# A minibinder against a Mortierellaceae PARP catalytic domain

A helix-borne glutamate, flanked by aromatic side chains, sits at the heart of this site on a PARP catalytic domain-containing protein from Mortierellaceae. The binder is a 66-residue minibinder with three helices. All structures and binding outcomes here come from prediction, and none is measured.

Target sequence: MPLKYLHLELLTKASPEYAEHCDKFESFQLIDLFKIHYSNTETRQSGGQGAWSEPIYFHGTWSCGCIGTSRAQDGTSASVLIPTNDWCKTEHCATRGILREGHRLEHVVCDIQGHFFSNYIHVAIEYAWNKHAFMGLGCEPSQQLYPLFLCKARNVQHRPSNPSYEYVNSDEDIIPCYLAIVRHWV

Starting binder: MSEIEKFLIKIRDILHDMLTFIYDNISKEKRNKKIISILVRMLLKVHFLIYKLDPDFDRKFFSSYS

Here is the predicted structure of the unmutated complex.
Amino acid sequence: MPLKYLHLELLTKASPEYAEHCDKFESFQLIDLFKIHYSNTETRQSGGQGAWSEPIYFHGTWSCGCIGTSRAQDGTSASVLIPTNDWCKTEHCATRGILREGHRLEHVVCDIQGHFFSNYIHVAIEYAWNKHAFMGLGCEPSQQLYPLFLCKARNVQHRPSNPSYEYVNSDEDIIPCYLAIVRHWV
Amino acid sequence: MSEIEKFLIKIRDILHDMLTFIYDNISKEKRNKKIISILVRMLLKVHFLIYKLDPDFDRKFFSSYS
């Protein structure tokens, strides 16, 4: 059962919820932190088996430019704009897809069917940059804006590689809780 | 695969090992943020160089949507 998007809530720096999560982004510049609201989060949380983690897993992905296309020029964060009426200029934007329905296995094409993520932010950043480059949307890594989903998960498995990854085999075992827009340099 | 690409992949692996070691073994309060930032910058630059030589690097691992 896909998640059903309601809206993004911009968390201000004064918010206790912002303070709770902002240190997870280490030395990266956290541009904006959005809380994602789905109408059926509780249904997913209460269904199935396994204990949910805290929201500690980063999933880095690509955006067609629909998020982070407009920012305050004086260094203040006014907002990250999402195109109204049609979130994206492309139907294949991964950020849009995850925002609207959560992670969906039908969109995964790899040797291991699963949703891959990491508790190490630099792993997720490299993955996000690579996805942008693969889609022809990459720029200099220091200038790239990186969409990172901060997720909770259950029944998490480990793929031993370098870097290693965590993954789940079911759409029902991951919930994207926050969308962070970050830039990698200090 | 060229010898240059093989070398760059080795450097990328070392950078990941160093960053993972820092995150696993040094508490957040004691981490040197400048060193981490330098290592991450190096990681992304090395990956960028690999991509220029081999745009299909890691393609099989990545889904077309996520």

The glutamate is the target's Glu126, contacted at the start by the binder's Arg12, His16, Leu43, Leu44 and His47. Binder helix 1 runs past the target's Tyr120 and His122, helix 2 lies against Phe28, Trp129 and His184, and helix 3 meets Tyr127 and Phe134. Each mutant is built on and compared with the reference, the best design so far.

## 1. L44M + F61L

Binding to the target is examined for L44M + F61L, and the prediction is parity with the reference. In binder helix 2, Leu44 rests against the target's Ile125, Glu126, Pro141 and His184. Methionine keeps Glu126 and Pro141, loses the others and reaches Trp129. In helix 3, Phe61 contacts the target's Phe116, Tyr127 and Arg159, while leucine retains only Arg159. Both substitutions stay hydrophobic, which may explain the tolerance. Neither is kept.

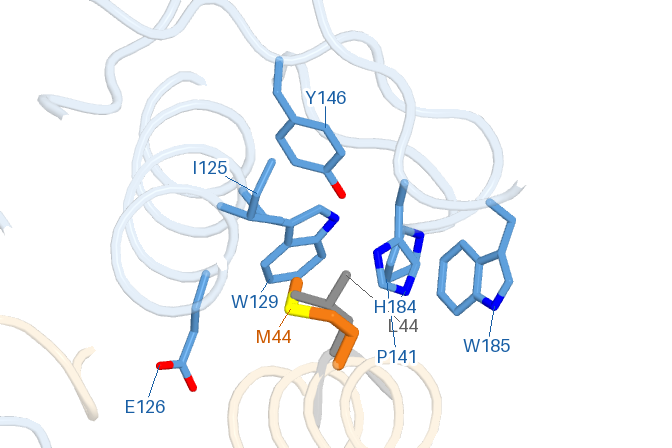
L44M beside the target's Glu126, Trp129 and Pro141, with the old side chain gray, the new one orange and target residues blue. These views use one predicted model apiece and draw its polar contacts as dashes; the description keeps to bonds found in a majority of the models.

## 2. I36N + L44Y

Predicted binding with I36N + L44Y worsens sharply. Binder Ile36, in helix 2, only grazes the target's Ser27, whereas Leu44 is well surrounded. The mutant cannot be placed reliably, so its contacts are unknown. Tyrosine may be too bulky for a space that accepts leucine or methionine, or asparagine may weaken the helix. Both are dropped.

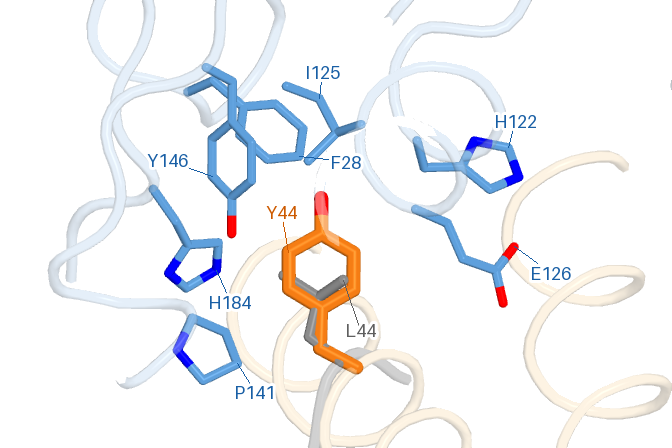
L44Y among the target's Ile125, Glu126, Pro141 and His184.

## 3. R12G + D24L

The computed affinity of R12G + D24L comes out behind the reference. Both positions are in binder helix 1. Glycine removes Arg12's salt bridge to the target's Glu126. Leucine cannot make Asp24's hydrogen bond to the target's Tyr120, and meets Pro163 instead as the pose shifts. Either lost polar contact could account for the decline, and the reference stands.

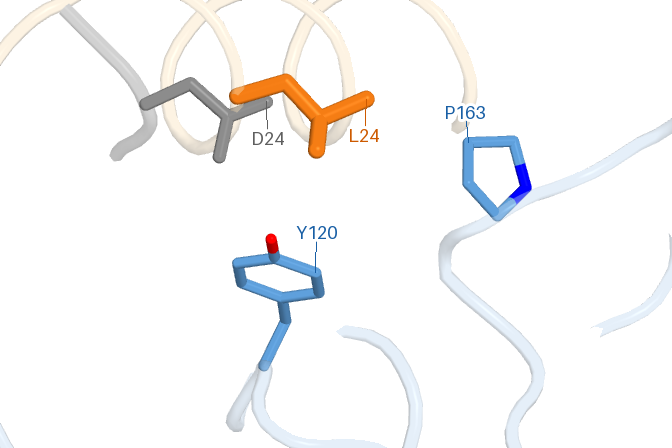
D24L with the target's Tyr120 and Pro163.

## 4. S66Q

A quick pass on S66Q suggests no change in predicted binding. The binder's terminal Ser66 brushes the target's His59, Gly60, His107 and Tyr127. Glutamine has longer reach but only skims His92 and His107, finding no firm partner in this model. Serine stays.

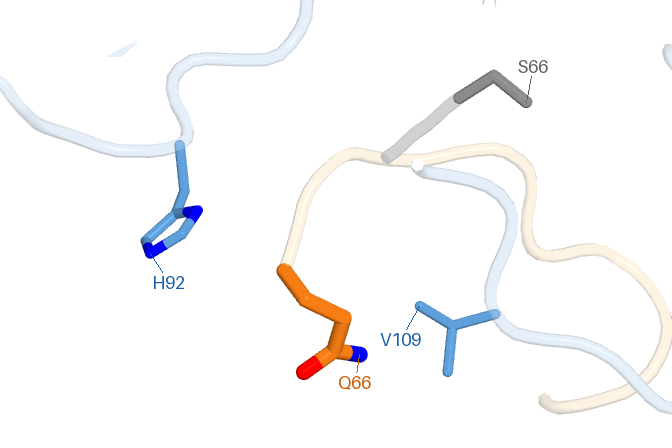
S66Q near the target's His92 and Val109, with the old binder laid onto the new pose.

## 5. F21K

For F21K, the modelled result is a gain over the reference. Neither phenylalanine nor lysine at this helix 1 position holds a steady target contact. Elsewhere, binder Lys28 gains a salt bridge to the target's Asp23 and Leu44 reaches Trp129, while Tyr51 loses its hydrogen bond to the target's Ala133 backbone. Lysine may suit a position away from the interface, but no direct contact explains the gain. F21K enters the reference.

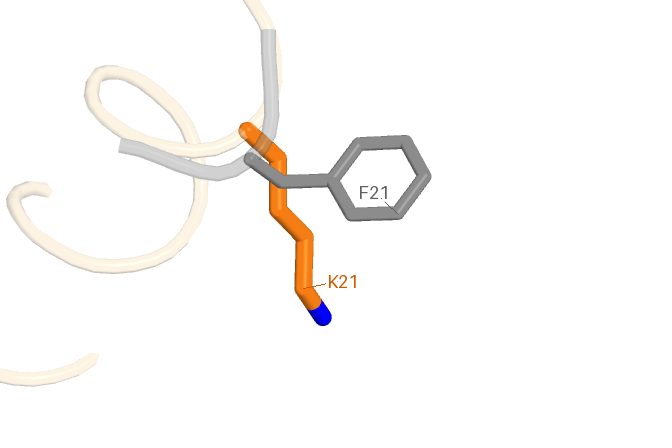
F21K, with no target residue close enough to be drawn.

## 6. D17E + S64G

Predicted binding with D17E + S64G holds. Binder Asp17, in helix 1, hydrogen-bonds to the target's Asn162, and the longer glutamate merely brushes it. In the binder's tail, serine and glycine at 64 both lie loosely near the target's Val108 and Tyr127. The Asp17 bond appears dispensable here. Neither substitution is carried forward.

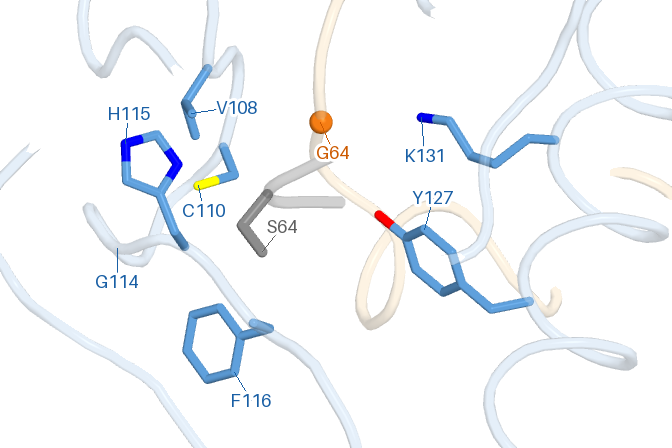
S64G near the target's Val108, Cys110 and Tyr127.

## 7. R12K + H16S

Set against the reference, R12K + H16S falls behind in predicted affinity. Binder Lys12 preserves the salt bridge to the target's Glu126 and adds a hydrogen bond to Tyr165. One turn along helix 1, Ser16 gives up His16's bond to Glu126 and its contact with Pro163, and bonds through its backbone to the target's His122. With the salt bridge intact, lost bulk at 16 is a plausible cause, though it is not isolated. Both are discarded.

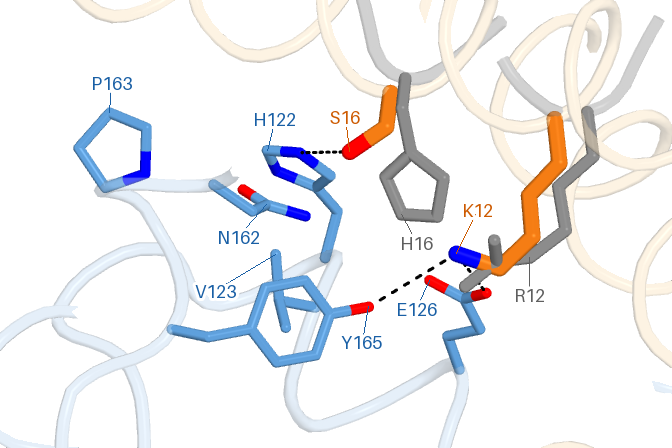
R12K + H16S with the target's His122, Glu126, Pro163 and Tyr165.

## 8. L43R + S64T

A first look at L43R + S64T predicts a large loss of binding. Binder Leu43, in helix 2, lies against the target's Glu126, while Ser64 has only glancing contacts. No dependable pose emerges for the mutant. Arginine might seem a natural partner for glutamate, but a long, charged side chain may fit poorly in leucine's space. Threonine's share is unknown, and neither is kept.

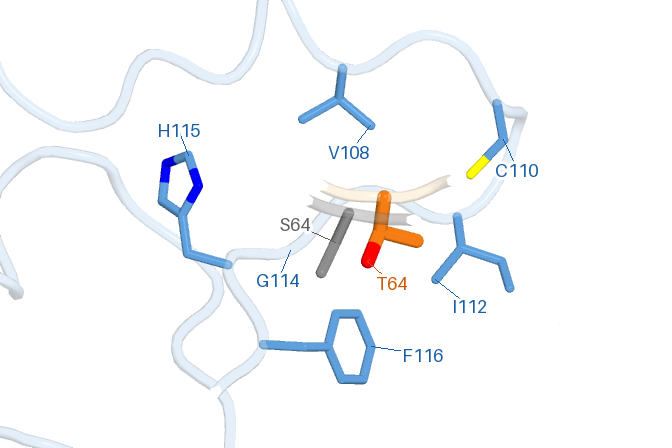
S64T near the target's Val108, Cys110 and Phe116.

## 9. D13G + L43F

With D13G + L43F, the computed result is a loss relative to the reference. Binder position 13 loses its backbone hydrogen bond to the target's Asn162. Phe43 keeps leucine's contact with the target's Glu126 and adds His122, while binder His16 loses its bond to Glu126. Glycine may loosen helix 1, or the ring may crowd its neighbours. The reference is unchanged.

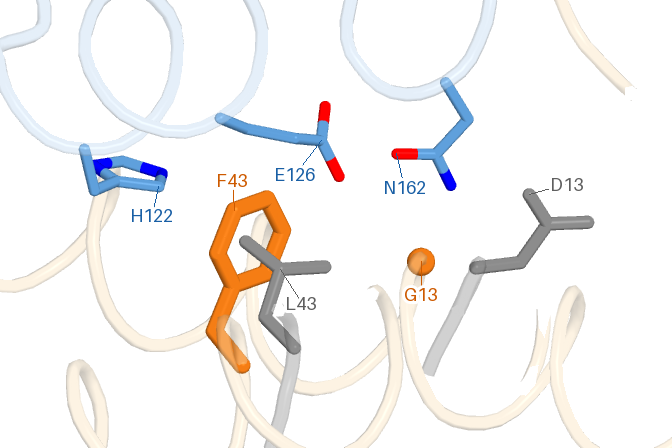
D13G + L43F with the target's His122, Glu126 and Asn162.

## 10. H47I

Predicted binding with H47I improves. Binder His47, in helix 2, hydrogen-bonds to the target's Glu126 and Asn130. Isoleucine gives up both bonds and nestles against Glu126 and Trp129, while binder Leu43 gains the target's His122 and Leu44 gains His184. Nonpolar contact with the tryptophan and the glutamate's carbon chain seems worth more here than hydrogen bonds, which must compete with water. H47I joins F21K in the reference.

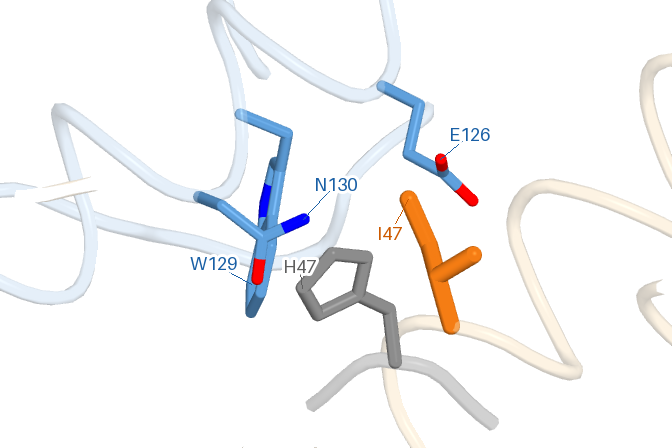
H47I against the target's Glu126, Trp129 and Asn130.

## 11. R41P

The modelled affinity of R41P comes out far behind the reference. Binder Arg41 lies along the target's His184 and Val186, and proline keeps only His184. Binder Leu43 also loses the target's His122, and Thr20 loses Tyr120. Proline lacks a backbone amide hydrogen and probably distorts helix 2, which would explain effects beyond its own position. Arginine stays.

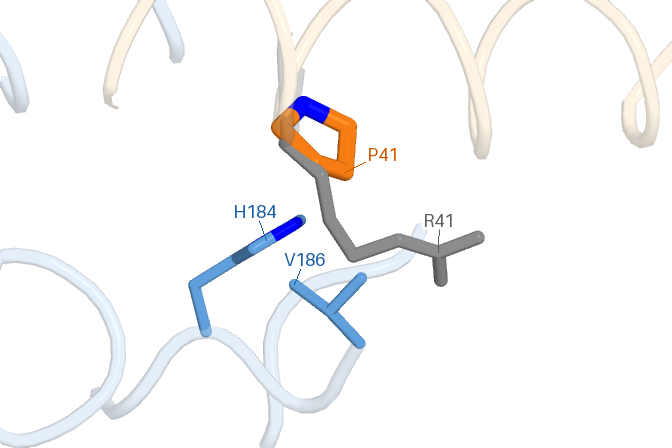
R41P beside the target's His184 and Val186.

## 12. F61Y + Y65D

On a quick pass, F61Y + Y65D seems to hurt predicted binding. Binder Phe61 sits among the target's Phe116, Tyr127, Arg159 and Tyr165, and binder Tyr65 touches Ala94. Neither replacement holds a steady contact. Added polarity may pull this end of the binder off the surface, though the pair does not show which substitution matters. Both are dropped.

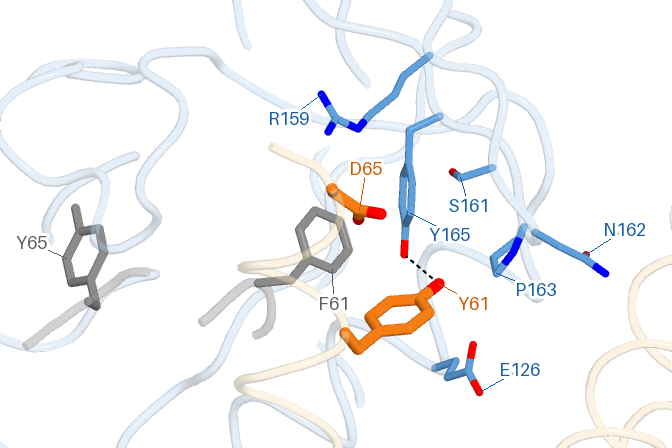
F61Y + Y65D with the target's Glu126, Arg159 and Tyr165, the old binder laid onto the new pose.

## 13. D17P + R41V

For D17P + R41V, the prediction is a large loss relative to the reference. The substitutions remove binder Asp17, which bonds to the target's Asn162, and Arg41, which contacts His184 and Val186. The resulting pose is too uncertain to read. Proline in helix 1 is a likely cause, but β-branched valine is also a modest helix former. Neither is retained.

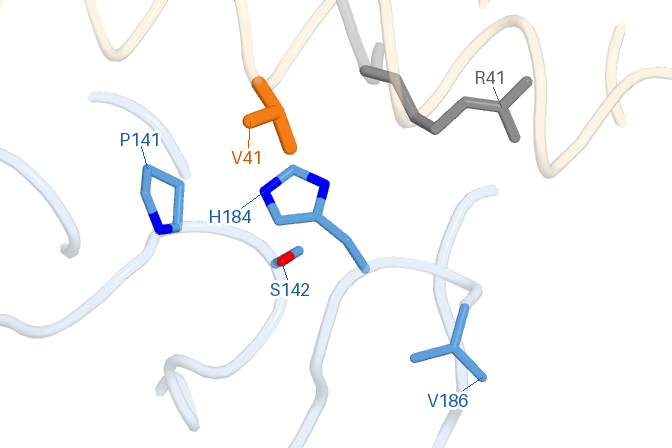
R41V near the target's Pro141, His184 and Val186.

## 14. R41K

Computed binding with R41K holds. Binder Lys41 keeps the contact with the target's His184 and loses Val186, just as proline does. The contrast suggests that a long, helix-friendly side chain matters more here than the Val186 contact. The reference keeps arginine.

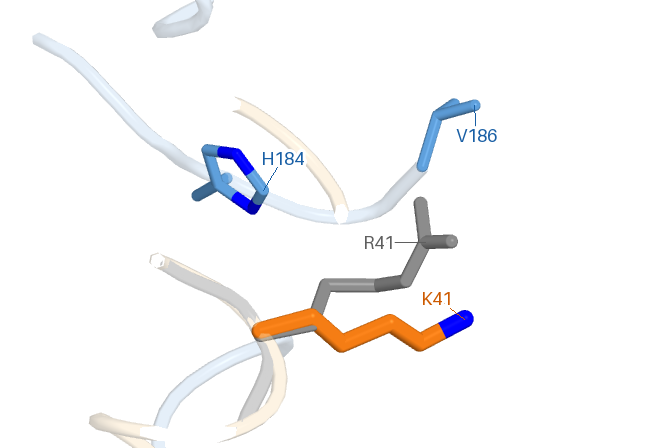
R41K beside the target's His184 and Val186.

## 15. H16I + S66Q

The predicted affinity of H16I + S66Q comes out ahead of the reference. Binder His16 hydrogen-bonds to the target's His122 and Glu126, whereas Ile16 leans on His122 and bonds to it through the backbone. Helix 1 loses its bonds to the target's Asn162, and binder Asp58 gains a salt bridge to Arg159.

Where binder Ser66 only grazes the target's His107, Gln66 settles against Ile98 and His107. Its backbone bonds to the target's His59 and Thr61, and its side chain to the Arg104 backbone. S66Q alone is neutral on the starting design, so this anchoring may depend on the other changes, and neither substitution can take sole credit. Both enter the reference.

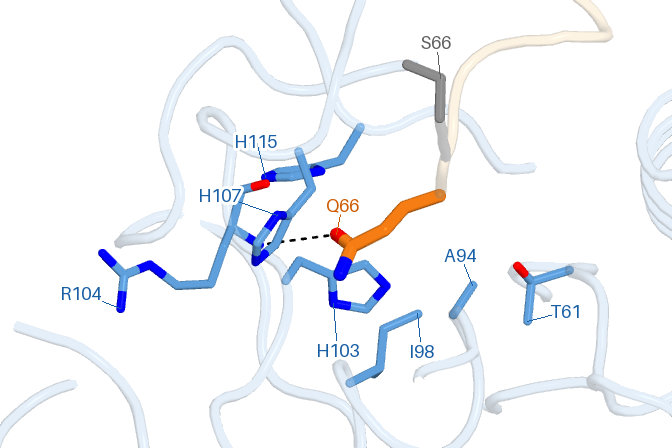
S66Q among the target's Thr61, Ile98, Arg104 and His107, with the old binder laid onto the new pose.

## 16. V40I

A quick pass on V40I suggests it is neutral for predicted binding. Binder Val40, in helix 2, contacts the target's Phe28 and His184. Isoleucine keeps both and reaches His122, so there seems to be room for an extra methyl group but no clear reward. Valine stays.

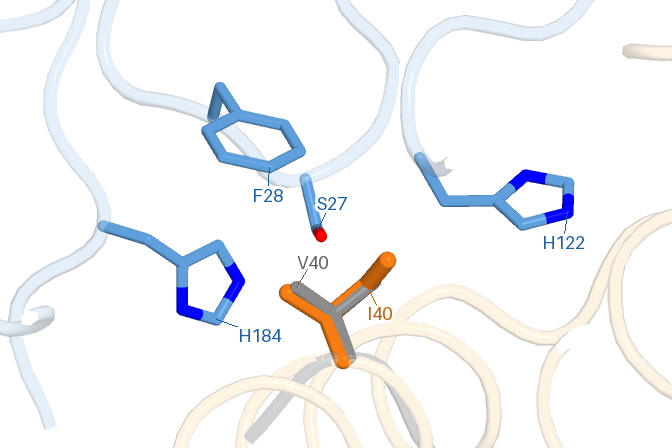
V40I with the target's Phe28, His122 and His184.

## 17. F61Y

For F61Y alone, the modelled result is a loss relative to the reference. Binder Tyr61 keeps the target's Tyr127 and Tyr165 but loses Phe116 and Arg159, and the salt bridge from binder Asp58 to Arg159 disappears. Since leucine is tolerated alongside L44M, the hydroxyl's polarity or extra length is the likely problem. Phenylalanine stays.

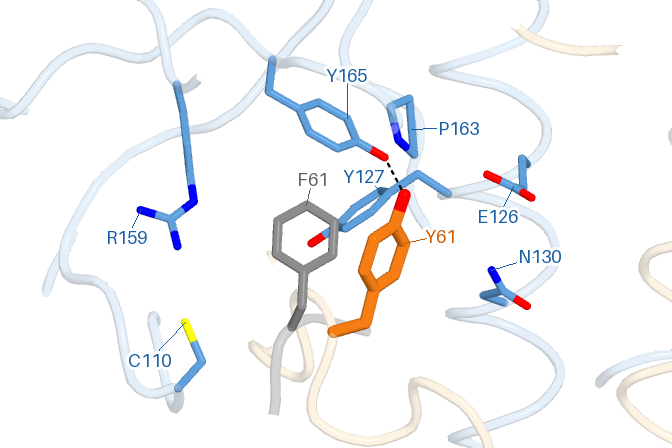
F61Y with the target's Tyr127, Arg159 and Tyr165.

## The final design

The best design is mutant 15, carrying H16I + F21K + H47I + S66Q. It is predicted to bind far better than the start, with a confidently modelled interface.

Final binder: MSEIEKFLIKIRDILIDMLTKIYDNISKEKRNKKIISILVRMLLKVIFLIYKLDPDFDRKFFSSYQ

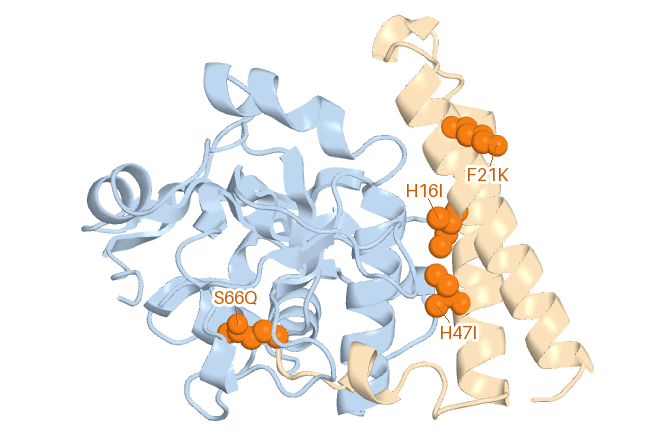
The final complex, with the target pale blue, the binder pale orange and side chains that differ from the start as orange spheres.

## What this target wants

The predictions favor nonpolar side chains around the target's His122, Glu126 and Trp129, with binder Arg12 supplying a salt bridge. Isoleucine at binder position 47 has the most direct support, joined by Ile16, Leu19, Leu43 and Leu44. Position 40 accepts valine or isoleucine, and 41 arginine or lysine. Away from the interface, lysine is preferred to phenylalanine at 21.

At one end, the models pair binder Asp24 with the target's Tyr120, and Lys28 and Arg31 with Glu26. At the other, binder Tyr51, Phe61 and Phe62 cover a largely aromatic surface, while Tyr65 and Gln66 fasten the tail through hydrogen bonds. Bonds to the target's Asn162 appear expendable.

The predictions argue against proline within the helices and tyrosine at binder position 61. Helix 1 glycines, serine at 16, arginine or phenylalanine at 43 and tyrosine at 44 also warrant caution, though each appears only alongside another substitution.